# A nanobody against an Enterococcaceae RidA family protein

The surface covered by this nanobody, on a RidA family protein from Enterococcaceae, comprised an amino-terminal loop, neighboring strands and the end of a helix. All structures were computed, and every change in binding reflects how a structure prediction model rated the variant's interface, with nothing measured.

Target sequence: MGVNNLPYERYRAAGNLIFVSGQLPIDPETGEICSENISEQTNQIMHNISEVLDELNLTMDDVVKTTCFLTDIKDFELFNQAYSKHFGKRFPARSAYQVAALLKGALVEIEWVLSTK

Starting nanobody: QVKLEESGGGLVQAGRSLRLSCAASEHDSGIEVLGWFRQAPGKERESVAVIFYSSGSTSYADSVKGRFTISRDNAKKTLYLQMNSLKPEDTAVYYCAAIYSTPPRYKSWGQGTQVTVSS

The predicted pose of the binder on its target:
Amino acid sequence: MGVNNLPYERYRAAGNLIFVSGQLPIDPETGEICSENISEQTNQIMHNISEVLDELNLTMDDVVKTTCFLTDIKDFELFNQAYSKHFGKRFPARSAYQVAALLKGALVEIEWVLSTK
Amino acid sequence: QVKLEESGGGLVQAGRSLRLSCAASEHDSGIEVLGWFRQAPGKERESVAVIFYSSGSTSYADSVKGRFTISRDNAKKTLYLQMNSLKPEDTAVYYCAAIYSTPPRYKSWGQGTQVTVSS
């Protein structure tokens, strides 16, 4: 599979902030969108970002901003229920809105900003 | 792909210090993070400390905060881990890693260096 030399980086640091490329609900075992269910897709994204957090010695409490792209804003309530379960002491700042489409037919994508302090 | 070589491991009494070094054989601009990972017997490999190339920011596993310090010397292409106040629980094989920010390569690993902390 040709994932070589893609025109983006998985994440970039600027000072204490780490900007992470948008996370799609890709099942790492198959390389495909995990399901057609918004709640399952949201949980998959949370799993995928948790692996990035673990390698950087960070937790969900270190997430300072999310930007949530939905293909259908009517999914917001179910998305929000799945989303909220993954945070502990504080929620990050958040933008959420509808977009025309996401890559690979995803229903949701989340962009992340982390802080090392 | 960068080649990494660790050194400085050994047997040490609890409470003492060790300094690990990791020499990089070549420069690779695709690397955003350098780090130390460890694997104790019967456990999965875990992140210990990382440092970001572009910002110099660091982060540490909770179990080593205040005791371990990651640093680098860009001129020598060398990554360090200063390990103070060592505990028997720190016993593990320590691996140097270069984490690529560009797909598809996530990590290049060194061969590992054994650290054994006796009580």

Residues are numbered sequentially along each chain, without an antibody numbering scheme. Substitutions always refer to the binder, and each candidate was made from, and compared with, the working design, the highest ranked up to that point.

## CDR2 and the tip of CDR3

The first candidate, p.Phe52Gly/p.Pro104Glu, ranked far lower than the start. In the binder, Phe52 of CDR2 had lain against target Tyr11, Ala13, Ile18 and Leu56, and Pro104 of CDR3 against target Val3 and Asn4. The variant could not be placed reliably. Removing a ring from a hydrophobic patch was a plausible cause, although the new charge could also have contributed.

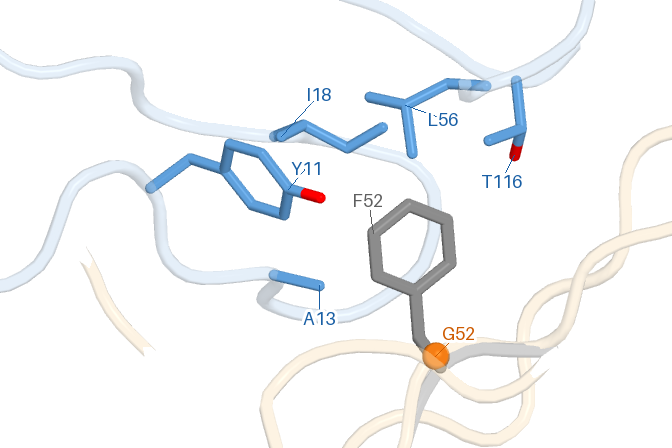
The p.Phe52Gly site, overlaid on the earlier pose, with target Tyr11, Ala13, Ile18, Leu56 and Thr116; old side chains are gray, new ones orange and target residues blue. In every panel, a dashed line is a polar contact in that particular model; a bond that most other predictions lack is treated as absent in the text.

The pair p.Ser55Val/p.Thr102Asn gave a predicted gain and became the working design. Binder Val55 kept the serine's contact with target Ala13, a suitably nonpolar partner, but gave up its hydrogen bond to the Gly15 backbone. Binder Asn102 rested against target Glu9, as threonine had. Nearby, binder Pro104 shifted to target Arg10, and binder Arg105 formed a salt bridge with target Glu51 while approaching the like-charged Arg10. Neither substitution could be credited alone.

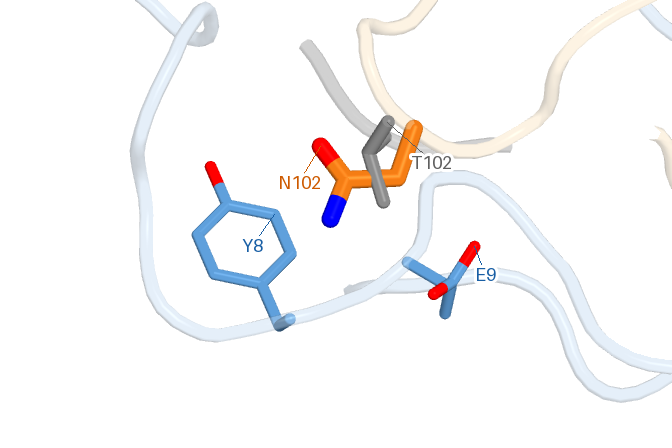
The p.Thr102Asn substitution beside target Tyr8 and Glu9.

With p.Phe52Leu/p.Val55Leu, the calculation indicated a large loss and no dependable binding position. Binder Phe52 had been touching target Ala13, Ile18, Leu56 and Thr116, with Val55 also on Ala13. Both replacements were hydrophobic, suggesting that shape mattered as well as nonpolar character.

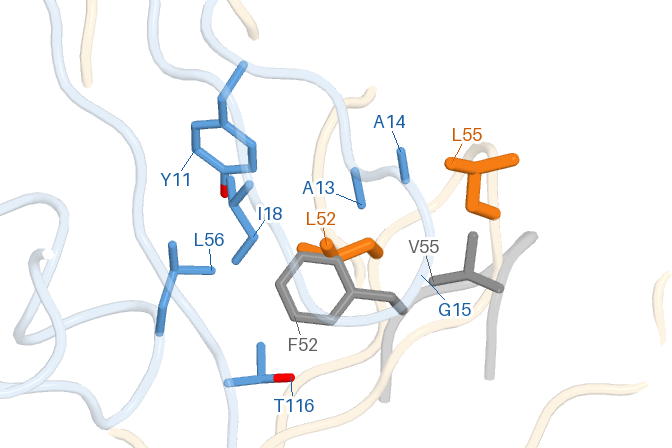
The p.Phe52Leu/p.Val55Leu substitutions with target Tyr11, Ala13, Gly15, Ile18 and Leu56.

## Position 104 and the amino-terminal loop

The candidate p.Val55Ser/p.Pro104Leu ranked lower. The restored binder Ser55 touched target Gly15 instead of Ala13, while binder Leu104 left the proline's partner, Arg10, for target Asn4, Asn5 and Leu6. Binder Arg105 lost its salt bridge, and fresh contacts from neighboring CDR3 residues evidently did not compensate for the changes.

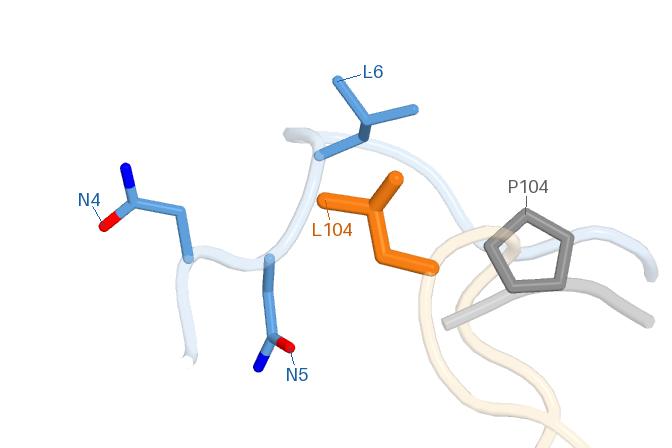
The p.Pro104Leu substitution near target Asn4, Asn5 and Leu6, with the old binder overlaid on the new pose.

The combination p.Val55Ser/p.Pro104Thr was predicted to be tolerated, ranking about level with the working design, which was retained. Binder Ser55 again left target Ala13, this time hydrogen-bonding to the Gly15 backbone, and the Arg105 bridge again disappeared. Binder Thr104 met target Asn5 and Leu6 and hydrogen-bonded to Asn5. This candidate differed from the preceding one only at position 104, so threonine suited that setting better than leucine, probably because its hydroxyl could engage the asparagine-rich loop.

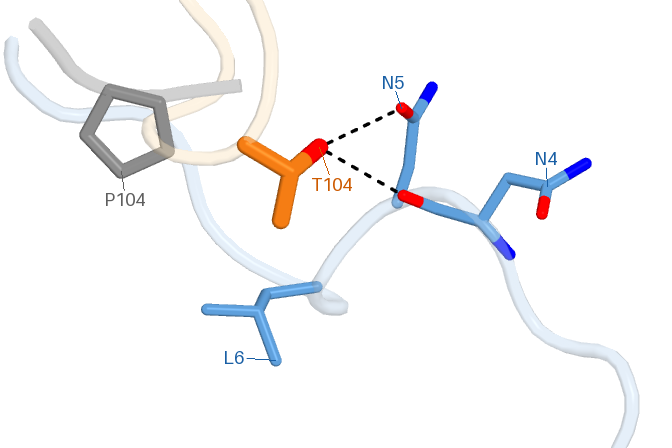
The p.Pro104Thr substitution near target Asn4, Asn5 and Leu6, with the old binder overlaid on the new pose.

## Around the target's Leu56

The calculation strongly disfavored p.Val50Tyr/p.Pro103Ser and found no convincing pose for it. Binder Val50 in CDR2 had rested on target Leu56 at the helix end, where a much larger tyrosine might not fit. Binder Pro103 had only grazed target Asn4, but serine could have loosened CDR3.

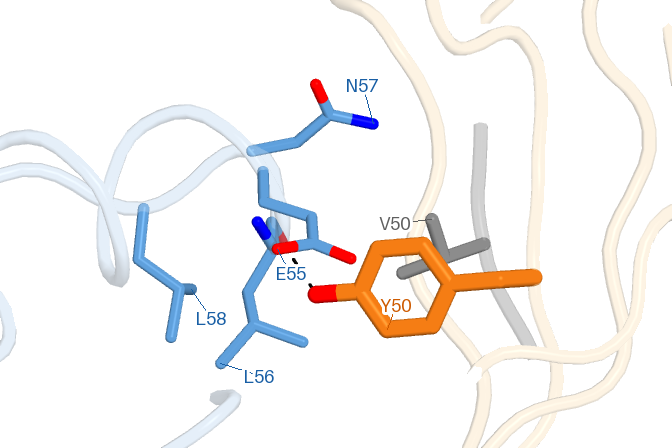
The p.Val50Tyr substitution beside target Glu55, Leu56, Asn57 and Leu58.

A large predicted loss followed p.Phe52Leu/p.Asn102Glu, whose placement was also uncertain. Leucine again replaced the binder's ring on the hydrophobic patch, now with a different accompanying substitution. Glutamate at binder position 102 may also have been repelled by target Glu9, which the neutral asparagine had touched.

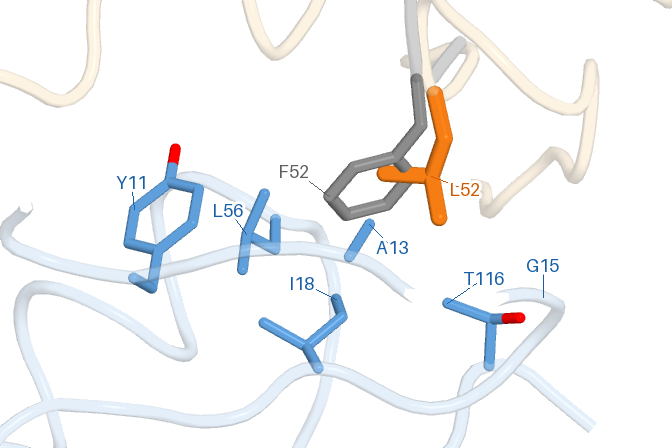
The p.Phe52Leu substitution with target Tyr11, Ala13, Ile18, Leu56 and Thr116.

The candidate p.Val33Ile/p.Ser59Asp was expected to reduce affinity sharply and yielded no trustworthy complex. Binder Val33 in CDR1 had contacted target Tyr11 and Leu56, and Ser59 in CDR2 had hydrogen-bonded to the Leu56 backbone. Isoleucine added bulk, while aspartate would ordinarily be unable to donate a hydrogen bond to a backbone carbonyl. Either might have unsettled the interface.

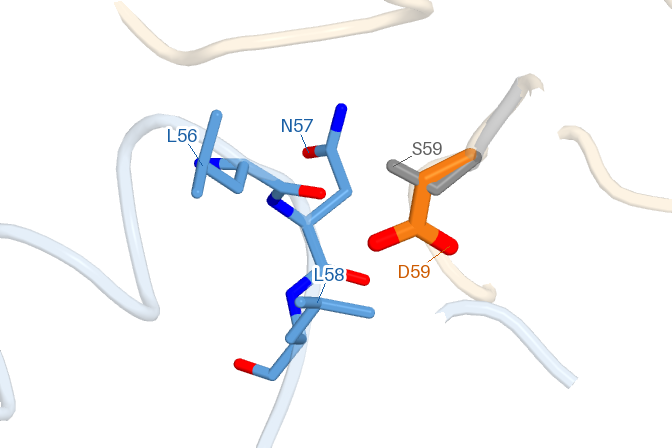
The p.Ser59Asp substitution, overlaid on the earlier pose, with target Leu56, Asn57 and Leu58.

For p.Ser59Phe/p.Arg105Ala, the ranking fell steeply. Binder Phe59 reached target Leu58 and Thr116 but forfeited the serine's hydrogen bond. Binder Ala105 touched target Arg10, removing both the like-charge encounter and the bridge to Glu51. Since that bridge had already vanished from one candidate without a net penalty, position 59 was the likelier, though unproven, cause.

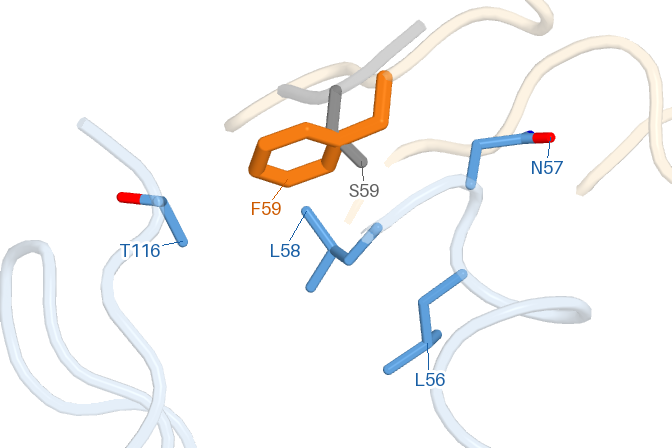
The p.Ser59Phe substitution with target Leu56, Asn57, Leu58 and Thr116.

The pair p.Val50Ile/p.Val55Lys was predicted to be severely damaging, leaving the binding position unresolved. The binder's valines had touched target Leu56 and Ala13, respectively. An extra carbon might have crowded the former contact, and a long, charged lysine seemed a poor match for the latter.

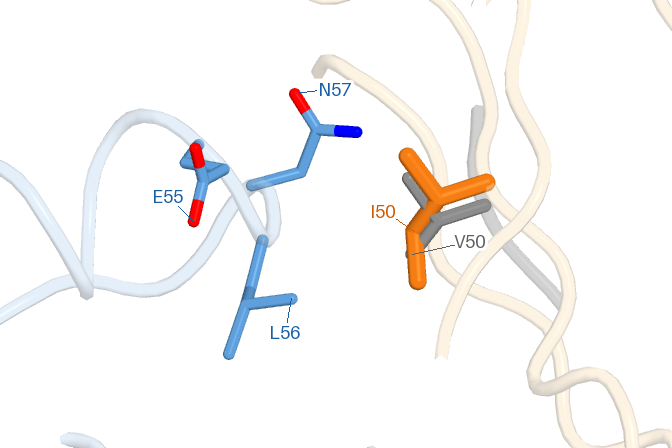
The p.Val50Ile substitution beside target Glu55, Leu56 and Asn57.

Next, p.Ser59Asn/p.Ile99Arg ranked far lower and could not be positioned with confidence. Asparagine can donate hydrogen bonds, but perhaps reached too far to reproduce the one from binder Ser59 to the target Leu56 backbone. Binder Ile99 in CDR3 had leaned against target Glu55; although arginine offered a complementary charge, its length may have been hard to accommodate.

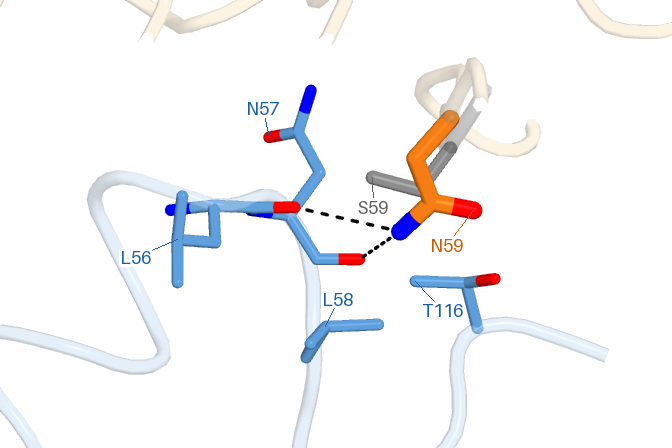
The p.Ser59Asn substitution with target Leu56, Asn57, Leu58 and Thr116.

## The target's strand surface

The substitutions p.Phe52Tyr/p.Ser101Glu brought a heavy predicted loss, with no reliable pose. Tyrosine preserved the binder's ring but added a hydroxyl to a largely nonpolar site. Binder Ser101 in CDR3 had hydrogen-bonded to target Glu9 and, backbone to backbone, to Arg10. Glutamate there would replace a hydrogen-bond donor with a charge likely to repel Glu9.

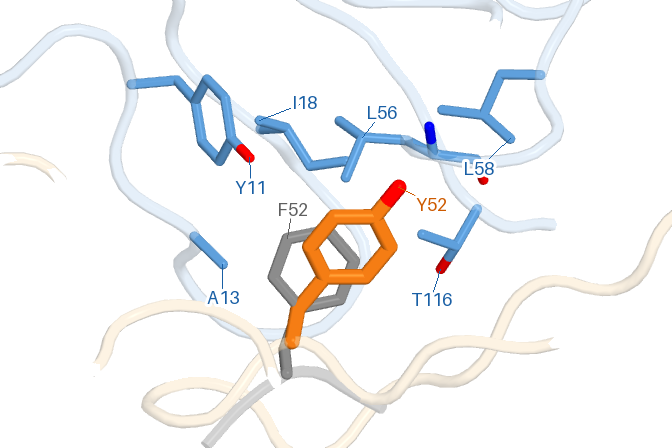
The p.Phe52Tyr substitution, overlaid on the earlier pose, with target Tyr11, Ala13, Ile18 and Leu56.

The candidate p.Phe52Trp/p.Pro103Thr was strongly disfavored. Binder Trp52 still covered target Ala13, Ile18 and Leu56, exchanging Thr116 for Tyr11, while binder Thr103 touched target Met1 instead of brushing Asn4. Despite some new contacts elsewhere, binder Val33 parted from target Tyr11 and Ser59 lost its bond to Leu56. The larger ring may have displaced these neighbors, though the loss of proline could also have mattered.

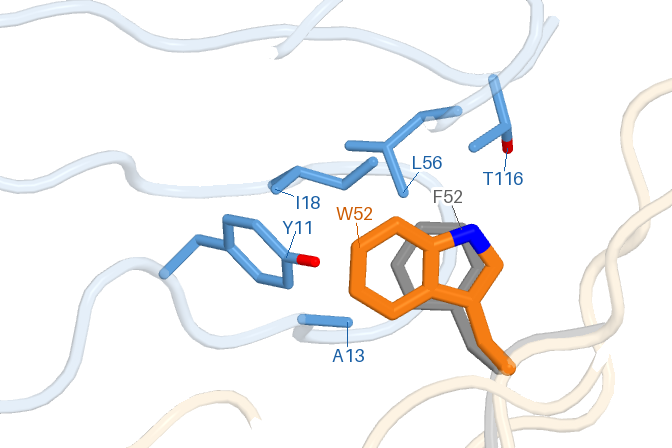
The p.Phe52Trp substitution with target Tyr11, Ala13, Ile18, Leu56 and Thr116.

## CDR3 along the amino-terminal segment

A large reduction in affinity was expected for p.Ile99Val/p.Asn102Tyr, which lacked a credible pose. Valine shortened the binder side chain that had met target Glu55, and tyrosine enlarged the one beside target Glu9. The earlier contacts could not show which change was responsible.

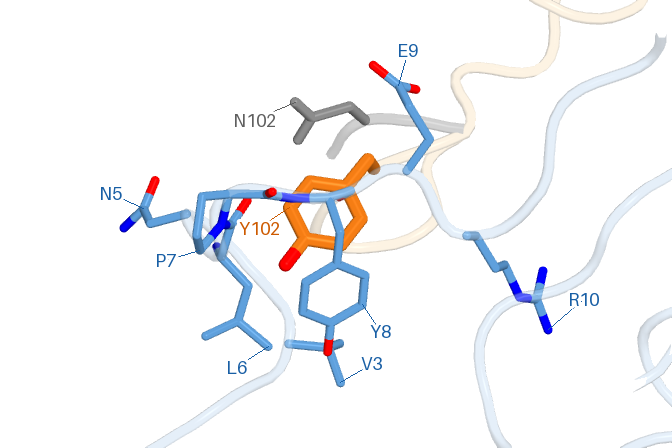
The p.Asn102Tyr substitution, overlaid on the earlier pose, with target Asn5, Leu6, Tyr8, Glu9 and Arg10.

The pair p.Asn102Ala/p.Arg105Glu produced a predicted loss. Binder Ala102 retained only marginal contact with target Glu9. Binder Glu105 gave up the bridge to target Glu51 and found no stable partner, even with Arg10 in the vicinity. Binder Glu32 gained a salt bridge to target Arg12 but also approached the like-charged Glu9. Thinner CDR3 contact may have explained the decline.

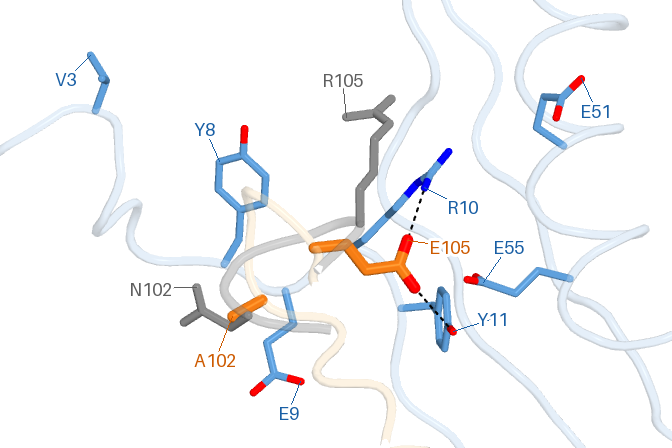
The p.Asn102Ala/p.Arg105Glu substitutions with target Glu9, Arg10, Glu51 and Glu55.

The candidate p.Ser57Val/p.Pro104Asn was favored by the calculation and became the working design. Binder Val57 in CDR2 traded a hydrogen bond to the target Gly15 backbone for contact with Thr116. Binder Asn104 left target Arg10 to lie against Asn4 and Leu6, hydrogen-bonding to the Asn4 backbone. Binder Asn102 reached target Asn5, and Pro103 met Leu6 and Tyr8, while the Arg105 bridge was lost. As with threonine, a polar side chain at 104 appeared to suit this loop, although its effect was not separated from that of Val57.

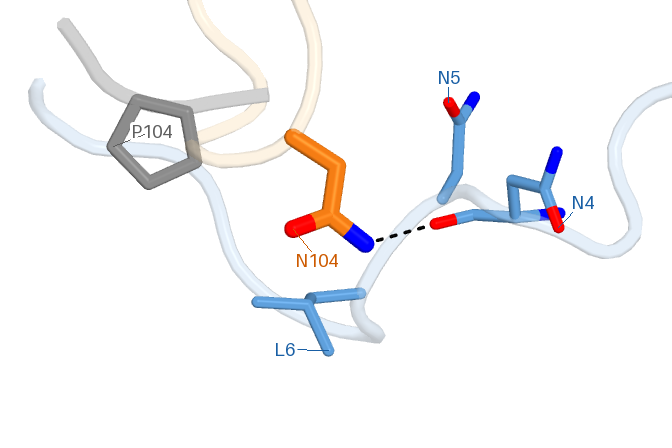
The p.Pro104Asn substitution near target Asn4, Asn5 and Leu6, with the old binder overlaid on the new pose.

## The interface as a whole

The best design overall carried p.Ser55Val/p.Ser57Val/p.Thr102Asn/p.Pro104Asn. It ranked far higher than the starting nanobody, and its predicted interface was moderately confident.

Final nanobody: QVKLEESGGGLVQAGRSLRLSCAASEHDSGIEVLGWFRQAPGKERESVAVIFYSVGVTSYADSVKGRFTISRDNAKKTLYLQMNSLKPEDTAVYYCAAIYSNPNRYKSWGQGTQVTVSS

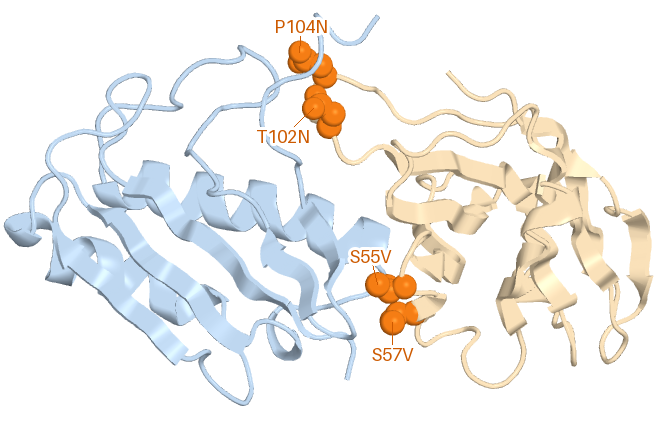
The final complex, with the target pale blue, the binder pale orange and side chains that differ from the start as orange spheres.

The predictions favored a closely fitted nonpolar center, with binder Phe52 over target Tyr11, Ala13, Ile18 and Leu56, flanked by Val33 and Val50. Every candidate altering these positions fell sharply, although each carried another substitution. At the rim, they favored a design with valines at 55 and 57, against target Ala13 and Thr116.

Around this center, the calculations preferred compact hydrogen-bonding side chains: binder Ser59 at the target Leu56 backbone, Ser101 at Glu9, and Asn102 and Asn104 along the amino-terminal loop, with Pro103 between them. Binder Ser47, Ile99 and Lys107 met target Glu55 in the final model, whereas the Arg105 salt bridge appeared dispensable. The predictions argued against resizing the central residues, replacing Ser59, putting leucine at 104, or introducing acidic side chains beside the target's Glu9.